Substitutions in an antibody Fv against an actinomycete response regulator

The binder, an antibody Fv, covered a mostly helical surface of a response regulator transcription factor from Actinomycetes. Charged side chains and histidines surrounded a nonpolar stretch there, including a short loop with exposed backbone. All structures and binding effects reported here were computed, not measured.

Target sequence: MGAAREVLLAEPGLDREACAAVVAGAGLPRPPRAWPCELTDREVDVLRLAARGLTNRAIAGALGVAERTVGHHLAHVYDKTGRRTRAGAAVFAMEHGLLPG

Starting binder: VH: EVQLQESGPSLVKPSQTLSLTCSVTGDSSNLYNWSWIRKFPGNKLEYMGYIDDLGSTGYHPSLKSRISITRDTSKNQHYLQLSSVTTEDTATYYCANLSKDYWGEGTLVTVSA VL: DIVLTQSPATLSVTPGDSVSLSCRASQSVNDLLHWYQQKSHESPRLLIKYASELESGIPSRFSGSGSGTDFTLSINSVETEDFGMYFCQQALSSLRTFGGGTKLEIK

Predicted complex (target, then binder):
Amino acid sequence: MGAAREVLLAEPGLDREACAAVVAGAGLPRPPRAWPCELTDREVDVLRLAARGLTNRAIAGALGVAERTVGHHLAHVYDKTGRRTRAGAAVFAMEHGLLPG
Amino acid sequence: EVQLQESGPSLVKPSQTLSLTCSVTGDSSNLYNWSWIRKFPGNKLEYMGYIDDLGSTGYHPSLKSRISITRDTSKNQHYLQLSSVTTEDTATYYCANLSKDYWGEGTLVTVSA
Amino acid sequence: DIVLTQSPATLSVTPGDSVSLSCRASQSVNDLLHWYQQKSHESPRLLIKYASELESGIPSRFSGSGSGTDFTLSINSVETEDFGMYFCQQALSSLRTFGGGTKLEIK
């Protein structure tokens, strides 16, 4: 939790502005099959952990998958959201209310 | 609700291959790993290994030469094979998804002559 | 290999007692340590994730603490339904490891 938050806010100015533009996240647990940009449940789970600052290795441990599987899902997240960095993906998650409270 | 159920023989002879099936029912579309865990007499748990949603596997080092985990996504099943079993492989075998905390009921497999 | 050593092996208590169970890792696992409960004839159930996060639906009398190599599961005022096995599990790697377990039994 804390490490993910610190990473999210590591890029001064730009990340703060993007985070402040986060859409209000009311009703945020996962709706079935209605994620933005056609993200799958798997991709949203990976995105949420990445936005908290977990490394691919830590995400792999959390989800019980190979590290390269995490990389694959993140690549799809980047492709679908149009974001190219973990910071950009974290901003996307905040903008769409995908992060808890 | 997702349900996991193990099936296979309850008795296997030494030196044979233990083969188990995990059948998954319910909405499993958001699950991305399938683990096998066993509980020995004496209440010790051993994580045996996993197969993930892209088919990558990871195996406990002590089992690496004897274990194979595979899946058939069209049947929503995944499989454990453990070769060259001995009586030390007698245990209750569970299939599980640990990220969502789903477990099968477990199946006792006894390895005996 | 990450070895998790749980102590004590058996803990005999009366309902209403408060208890603490120990898990020590052979190397740091940061906070990537989970606790499971397994009652007789049941499958394991997740209680605590990431050392201290209570899983949804688990009573608040359960709590977890620690980081690095030393972890504690606490049960405040044990209830009769709490008797059974307790296991810690490291999740630093997708190849998980379980501790040897602590049996919580009625005195």
């Amino acid at each position: 939790m804390g490490a993910a938050r610190e990473v999210l806010l590591a890029e001064p100015g730009l990340d703060r502005e993007a985070c402040a533009a986060v859409v209000a996240g009311a009703g945020l647990p996962r709706p079935p099959r209605a994620w933005p940009c056609e993200l799958t449940d798997r991709e949203v789970d990976v995105l949420r952990l990445a936005a908290r600052g977990l490394t691919n290795r830590a995400i792999a441990g959390a989800l019980g998958v190979a590290e390269r599987t995490v990389g694959h899902h993140l690549a799809h997240v980047y492709d679908k959201t149009g974001r190219r960095t973990r910071a950009g993906a974290a901003v996307f998650a905040m903008e769409h209310g995908l992060l808890p409270g | 609700e997702v349900q996991l159920q193990e099936s296979g023989p309850s008795l296997v002879k030494p030196s044979q291959t233990l083969s188990l099936t995990c059948s998954v029912t319910g909405d499993s579309s958001n699950l991305y790993n399938w683990s096998w865990i066993r509980k020995f007499p004496g209440n010790k748990l051993e994580y045996m290994g996993y197969i993930d949603d892209l088919g990558s596997t990871g195996y406990h080092p002590s089992l690496k030469s004897r274990i194979s985990i595979t899946r058939d996504t069209s049947k929503n099943q995944h499989y454990l094979q453990l070769s060259s079993v001995t009586t030390e492989d007698t245990a209750t075998y569970y299939c599980a998804n640990l990220s969502k905390d789903y477990w099968g009921e477990g199946t006792l497999v006894t390895v005996s002559a | 290999d990450i070895v998790l050593t749980q102590s004590p092996a058996t803990l005999s208590v009366t309902p209403g007692d408060s208890v603490s169970l120990s898990c020590r890792a052979s190397q740091s696992v940061n906070d990537l340590l989970h606790w499971y409960q397994q009652k007789s004839h049941e499958s394991p159930r997740l209680l605590i994730k990431y050392a201290s996060e209570l899983e949804s639906g688990i009573p608040s009398r359960f709590s977890g603490s620690g980081s690095g190599t030393d972890f504690t599961l606490s049960i405040n005022s044990v209830e009769t339904e709490d008797f059974g096995m307790y296991f810690c599990q490291q999740a630093l790697s997708s190849l998980r490891t379980f501790g040897g377990g602590t049996k919580l039994e009625i005195k």

Binder residues are labelled HC (heavy chain) or LC (light chain) and numbered sequentially along each chain; unlabelled residues belong to the target. Each mutant was made from and compared with the reference, the best design up to that point.

The first mutant changed LC serine 94 to aspartate. The serine had packed against Gly64 and hydrogen-bonded to the Val65 backbone. Given this substitution, the binder was predicted to bind better, and it became the reference. The aspartate rested on Ala60 and LC Ser93 reached Arg57, although HC Asn33 lost its bond to Gly64. Negative charge may have suited this arginine-bearing surface, but the aspartate formed no salt bridge.

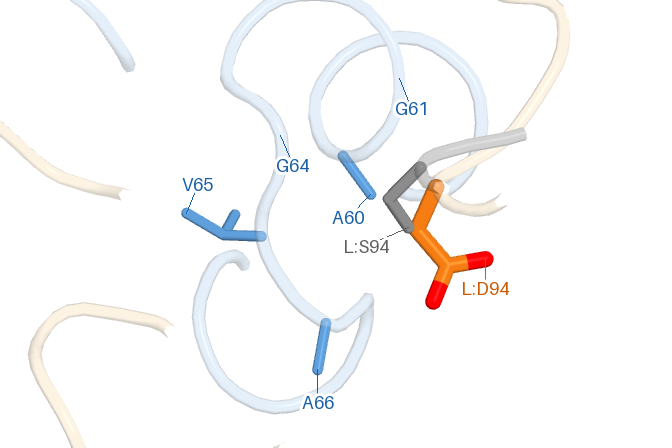
LC serine 94 to aspartate beside Ala60, Gly64 and Val65, with the old side chain gray, the new one orange and target residues blue. These views use one predicted model apiece and draw its polar contacts as dashes; some don't hold up in repeat predictions, and the text doesn't count them.

HC tyrosine 32 to asparagine was paired with LC tyrosine 50 to phenylalanine. HC Tyr32 had contacted Arg42, Asp45 and Leu63, hydrogen-bonding to Asp45, while LC Tyr50 had grazed Leu49 and Ala62. Introducing both left predicted affinity about the same, and neither was kept. The asparagine touched Arg42 and Val65, and the phenylalanine settled against Leu49, Arg52, Leu54 and Ala62. Gains at one site may have offset losses at the other.

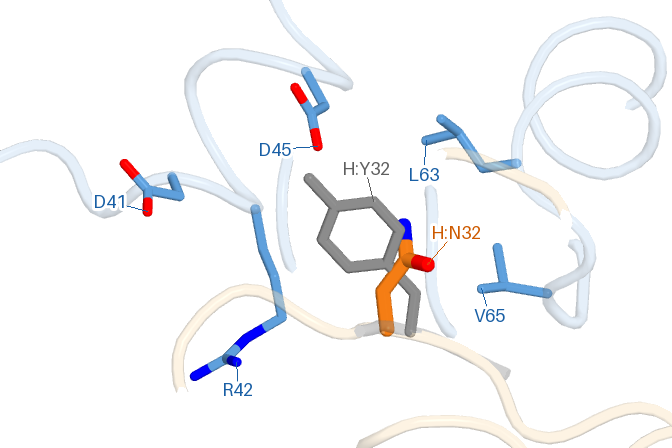
HC tyrosine 32 to asparagine near Arg42, Asp45, Leu63 and Val65.

The next substitution, HC leucine 54 to glutamine, replaced a side chain lying against Thr69 and His72. Carrying it, the binder was severely impaired in predicted binding. No reliable complex emerged, so it could only be inferred that this patch preferred nonpolar cover to an amide.

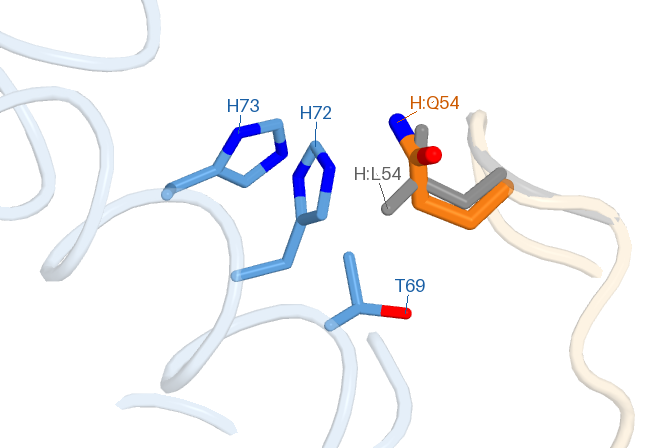
HC leucine 54 to glutamine, overlaid on the reference pose, with Thr69, His72 and His73.

HC tyrosine 32 to arginine removed the ring contacting Arg42, Asp45 and Leu63. Bearing this substitution, the binder was expected to bind less strongly. The arginine found no stable partner, and HC Ser29 and HC Leu31 lost their backbone bonds to Arg42, although HC Asn33 gained a hydrogen bond to it. Repulsion from Arg42 may have outweighed any attraction to Asp45.

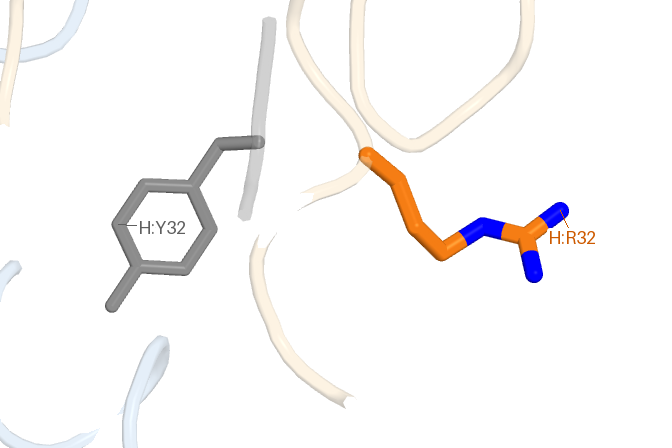
HC tyrosine 32 to arginine, with the reference overlaid on the mutant's pose.

HC asparagine 30 to threonine altered a residue that packed against and hydrogen-bonded to Asp41. With threonine, the binder was predicted to bind far worse. The new residue made no lasting contact, the pose shifted, and HC Ser56 lost its bond to Arg68. The shorter, branched side chain probably could not reach Asp41.

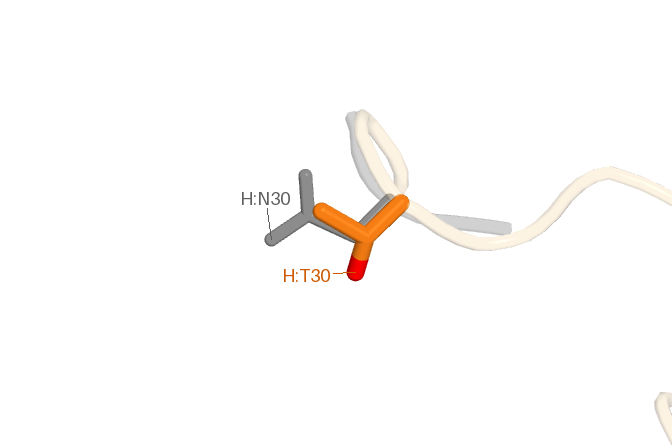
HC asparagine 30 to threonine, with the reference overlaid on the mutant's pose.

HC aspartate 52 to serine shortened a residue that touched Val65 and hydrogen-bonded to Thr69 and the Ala66 backbone. Introducing serine sharply lowered predicted affinity. The complex could not be modelled with confidence; a lone hydroxyl presumably could not bridge loop and helix as the carboxylate had.

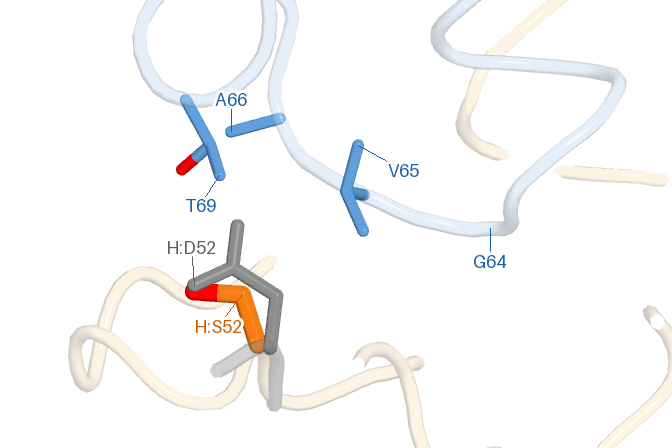
HC aspartate 52 to serine, overlaid on the reference pose, with Val65, Ala66 and Thr69.

LC aspartate 94 to lysine reversed the charge beside Ala60. Carrying lysine, the binder was impaired in computed binding relative to the reference. The lysine lay along Gly61, Gly64 and Val65, while HC Tyr50 lost its hold on Val65 and Ala66, where HC Asp53 moved in. The long, positive side chain may have disturbed the fit around the target loop.

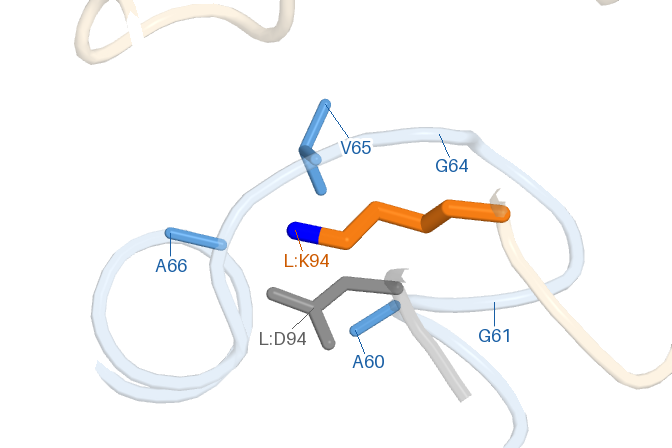
LC aspartate 94 to lysine near Ala60, Gly61, Gly64 and Val65.

Another mutant combined LC leucine 32 to asparagine with LC serine 93 to aspartate. The leucine had brushed Ala58, and the serine had rested on Arg57. Bearing both, the binder was predicted to bind less strongly. It adopted a different pose, with the aspartate salt-bridged to Arg68 and the asparagine just reaching Arg57 and Glu67. The bridge apparently did not compensate for the rearrangement, which could not be assigned to either substitution.

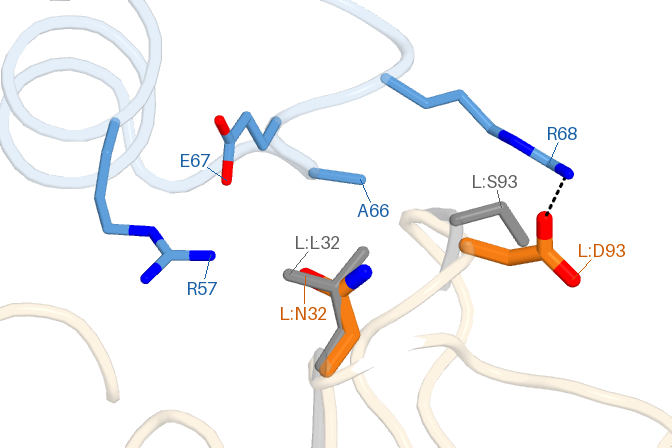
LC leucine 32 to asparagine and LC serine 93 to aspartate with Arg57, Glu67 and Arg68, the reference overlaid on the mutant's pose.

HC tyrosine 32 to phenylalanine removed the hydroxyl from the ring that packed against Arg42, Asp45 and Leu63 and hydrogen-bonded to Asp45. Given phenylalanine, the binder was expected to bind better, and this mutant became the reference. The ring kept its packing and added Val46, Val65 and His73, while HC Asn33 regained its Gly64 bond. Fuller nonpolar burial probably outweighed the lost hydrogen bond.

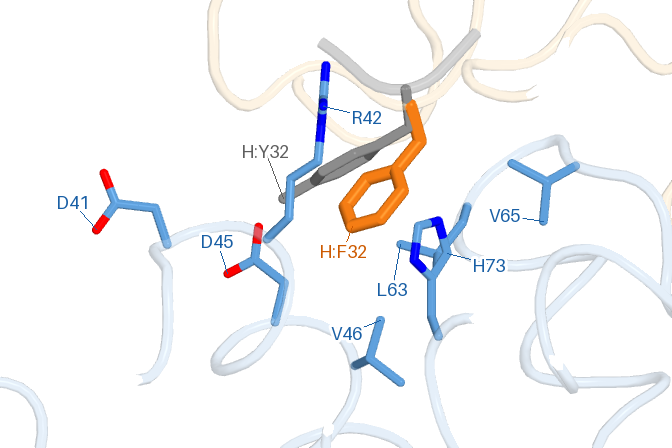
HC tyrosine 32 to phenylalanine among Arg42, Asp45, Val46, Leu63, Val65 and His73.

HC serine 29 to lysine changed a residue that bonded to Arg42 through its backbone. Introducing lysine kept predicted affinity roughly level, and the reference stood. The backbone bond persisted and HC Asn30 gained a hydrogen bond to Asp41, suggesting that the side chain at HC 29 mattered little.

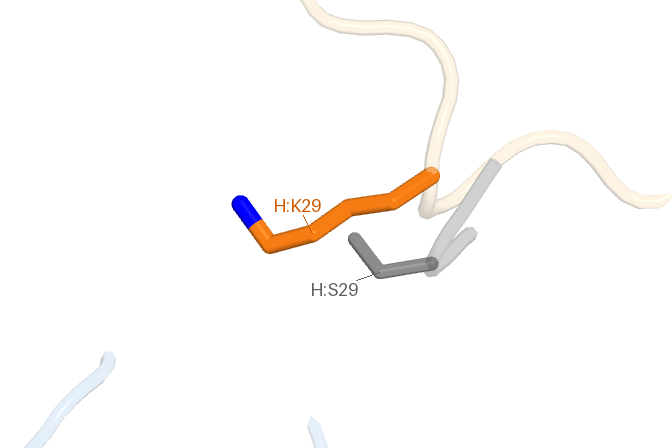
HC serine 29 to lysine, with no target residue close enough to be drawn.

HC phenylalanine 32 to proline was combined with LC serine 93 to glutamate. The ring had filled the pocket around Val46, Leu63 and Val65, and the serine had touched Arg57. Carrying both, the binder was greatly impaired in modelled binding. The glutamate salt-bridged to Arg57, but the proline touched only Arg42, and HC Ser29 lost its backbone bond. The emptied pocket was a plausible cause, although neither substitution was tested alone.

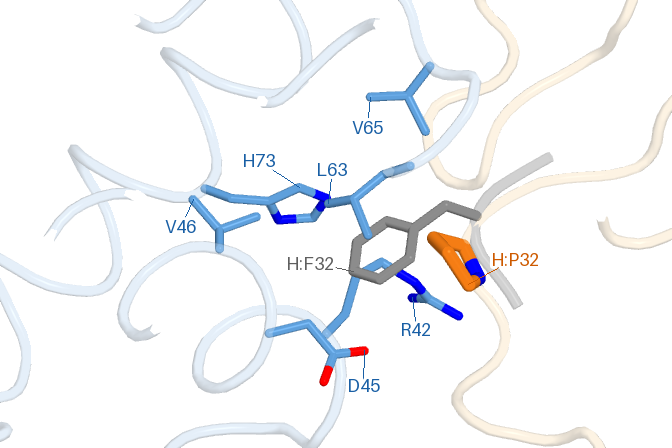
HC phenylalanine 32 to proline near Arg42, Val46, Leu63 and Val65.

HC phenylalanine 32 to lysine came with HC aspartate 53 to glutamine. The phenylalanine had occupied the same pocket, and the aspartate had salt-bridged to Arg42 and hydrogen-bonded to His73. Bearing this pair, the binder was predicted to bind much less strongly. No dependable pose was found. Placing a positive charge beside Arg42 and removing its acidic partner may both have contributed.

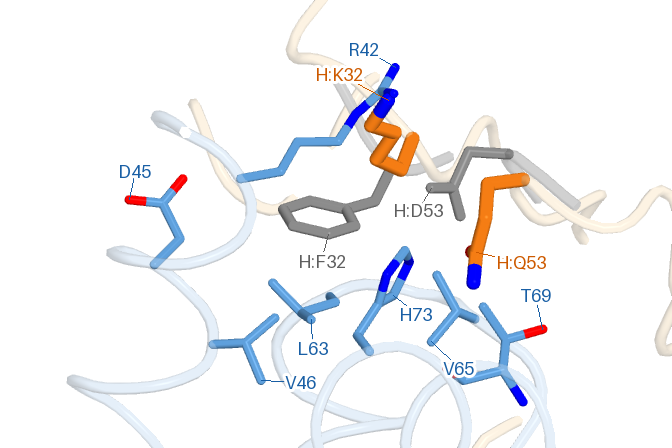
HC phenylalanine 32 to lysine and HC aspartate 53 to glutamine, overlaid on the reference pose, with Arg42, Asp45 and His73.

LC aspartate 94 to isoleucine made the residue against Ala60 nonpolar. With isoleucine, the binder was expected to bind far worse. Packing extended to Gly64, Val65 and Ala66, but HC Tyr50 lost its bond to the Ala66 backbone and LC Ser93 left Arg57. Like lysine, isoleucine may have crowded the loop while giving up a useful negative charge.

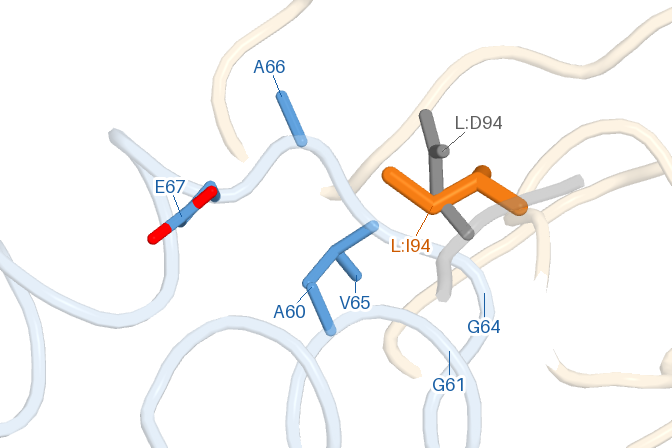
LC aspartate 94 to isoleucine beside Ala60, Gly64, Val65 and Ala66.

HC serine 29 to methionine was paired with HC asparagine 33 to valine. The serine's backbone had bonded to Arg42, and the asparagine had packed against Gly64 and bonded to its backbone. Introducing both greatly lowered predicted affinity, leaving no trustworthy pose. Because HC 29 had tolerated lysine, the valine, whose side chain cannot hydrogen-bond, was the likelier cause, though this was unproven.

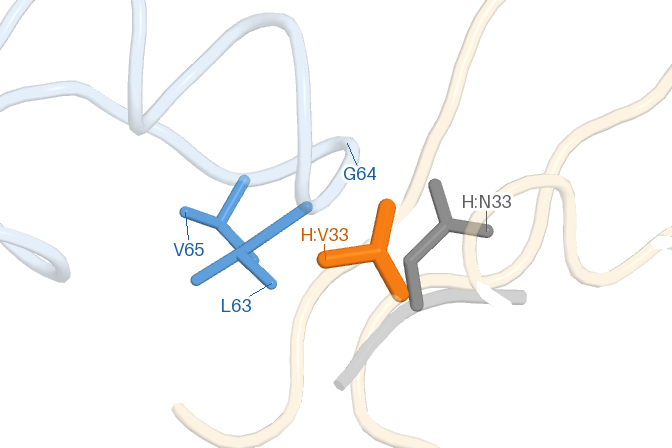
HC asparagine 33 to valine, overlaid on the reference pose, with Leu63, Gly64 and Val65.

LC serine 93 to aspartate was combined with LC arginine 96 to tyrosine. The serine had touched Arg57, and the arginine had hydrogen-bonded to the Gly61 and Ala62 backbone. Carrying both, the binder was improved in predicted binding and became the reference. The aspartate salt-bridged to Arg57, and the tyrosine lay on Gly61, bonding to the Gly61 and Gly64 backbone. LC Leu92 also reached Arg57, whereas HC Lys100 lost its salt bridge to Asp45. Charge pairing and ring packing may both have helped, but their contributions were not separated.

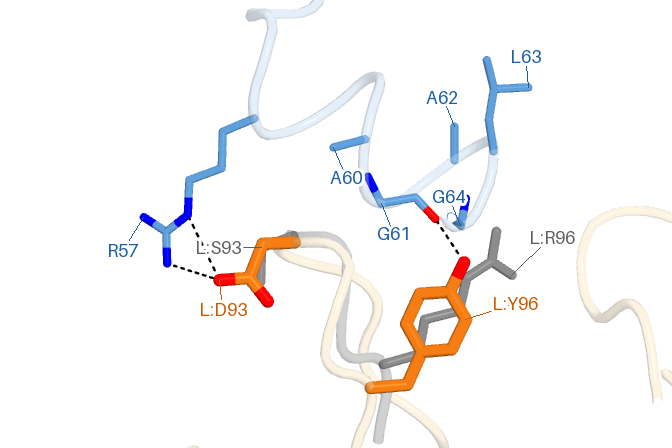
LC serine 93 to aspartate and LC arginine 96 to tyrosine with Arg57, Gly61, Ala62 and Gly64.

This mutant was the best overall, with a confidently modelled interface and far better predicted binding than the starting design. It carried HC Phe32, LC Asp93, LC Asp94 and LC Tyr96.

Final binder: VH: EVQLQESGPSLVKPSQTLSLTCSVTGDSSNLFNWSWIRKFPGNKLEYMGYIDDLGSTGYHPSLKSRISITRDTSKNQHYLQLSSVTTEDTATYYCANLSKDYWGEGTLVTVSA VL: DIVLTQSPATLSVTPGDSVSLSCRASQSVNDLLHWYQQKSHESPRLLIKYASELESGIPSRFSGSGSGTDFTLSINSVETEDFGMYFCQQALDDLYTFGGGTKLEIK

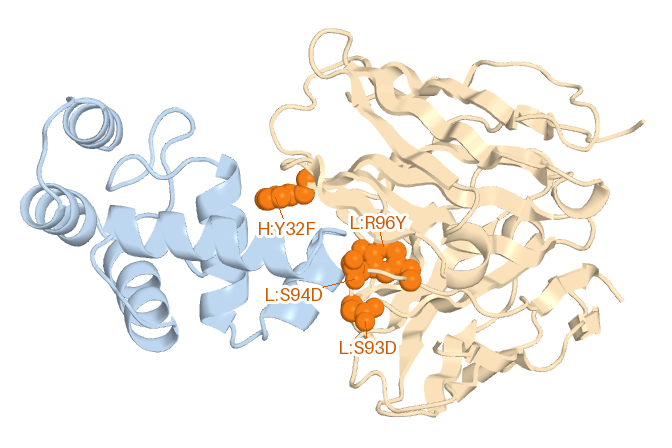
The final complex, with the target pale blue, the binder pale orange and side chains differing from the start shown as orange spheres.

Overall, the predictions favored a nonpolar aromatic ring at HC 32 against Val46, Leu63 and Val65, leucine at HC 54 over Thr69 and His72, and asparagine at HC 30 beside Asp41. The target loop was best served by hydrogen-bonding side chains at HC 33, HC 50 and HC 52, with a compact acid at LC 94. Aspartates at HC 53 and LC 93, facing Arg42 and Arg57, and tyrosine at LC 96 were also favored, though these positions were varied only in pairs. The predictions argued against positive charge at HC 32 or LC 94, nonpolar bulk at LC 94, and new contacts gained at the expense of backbone hydrogen bonds to Arg42 or Ala66.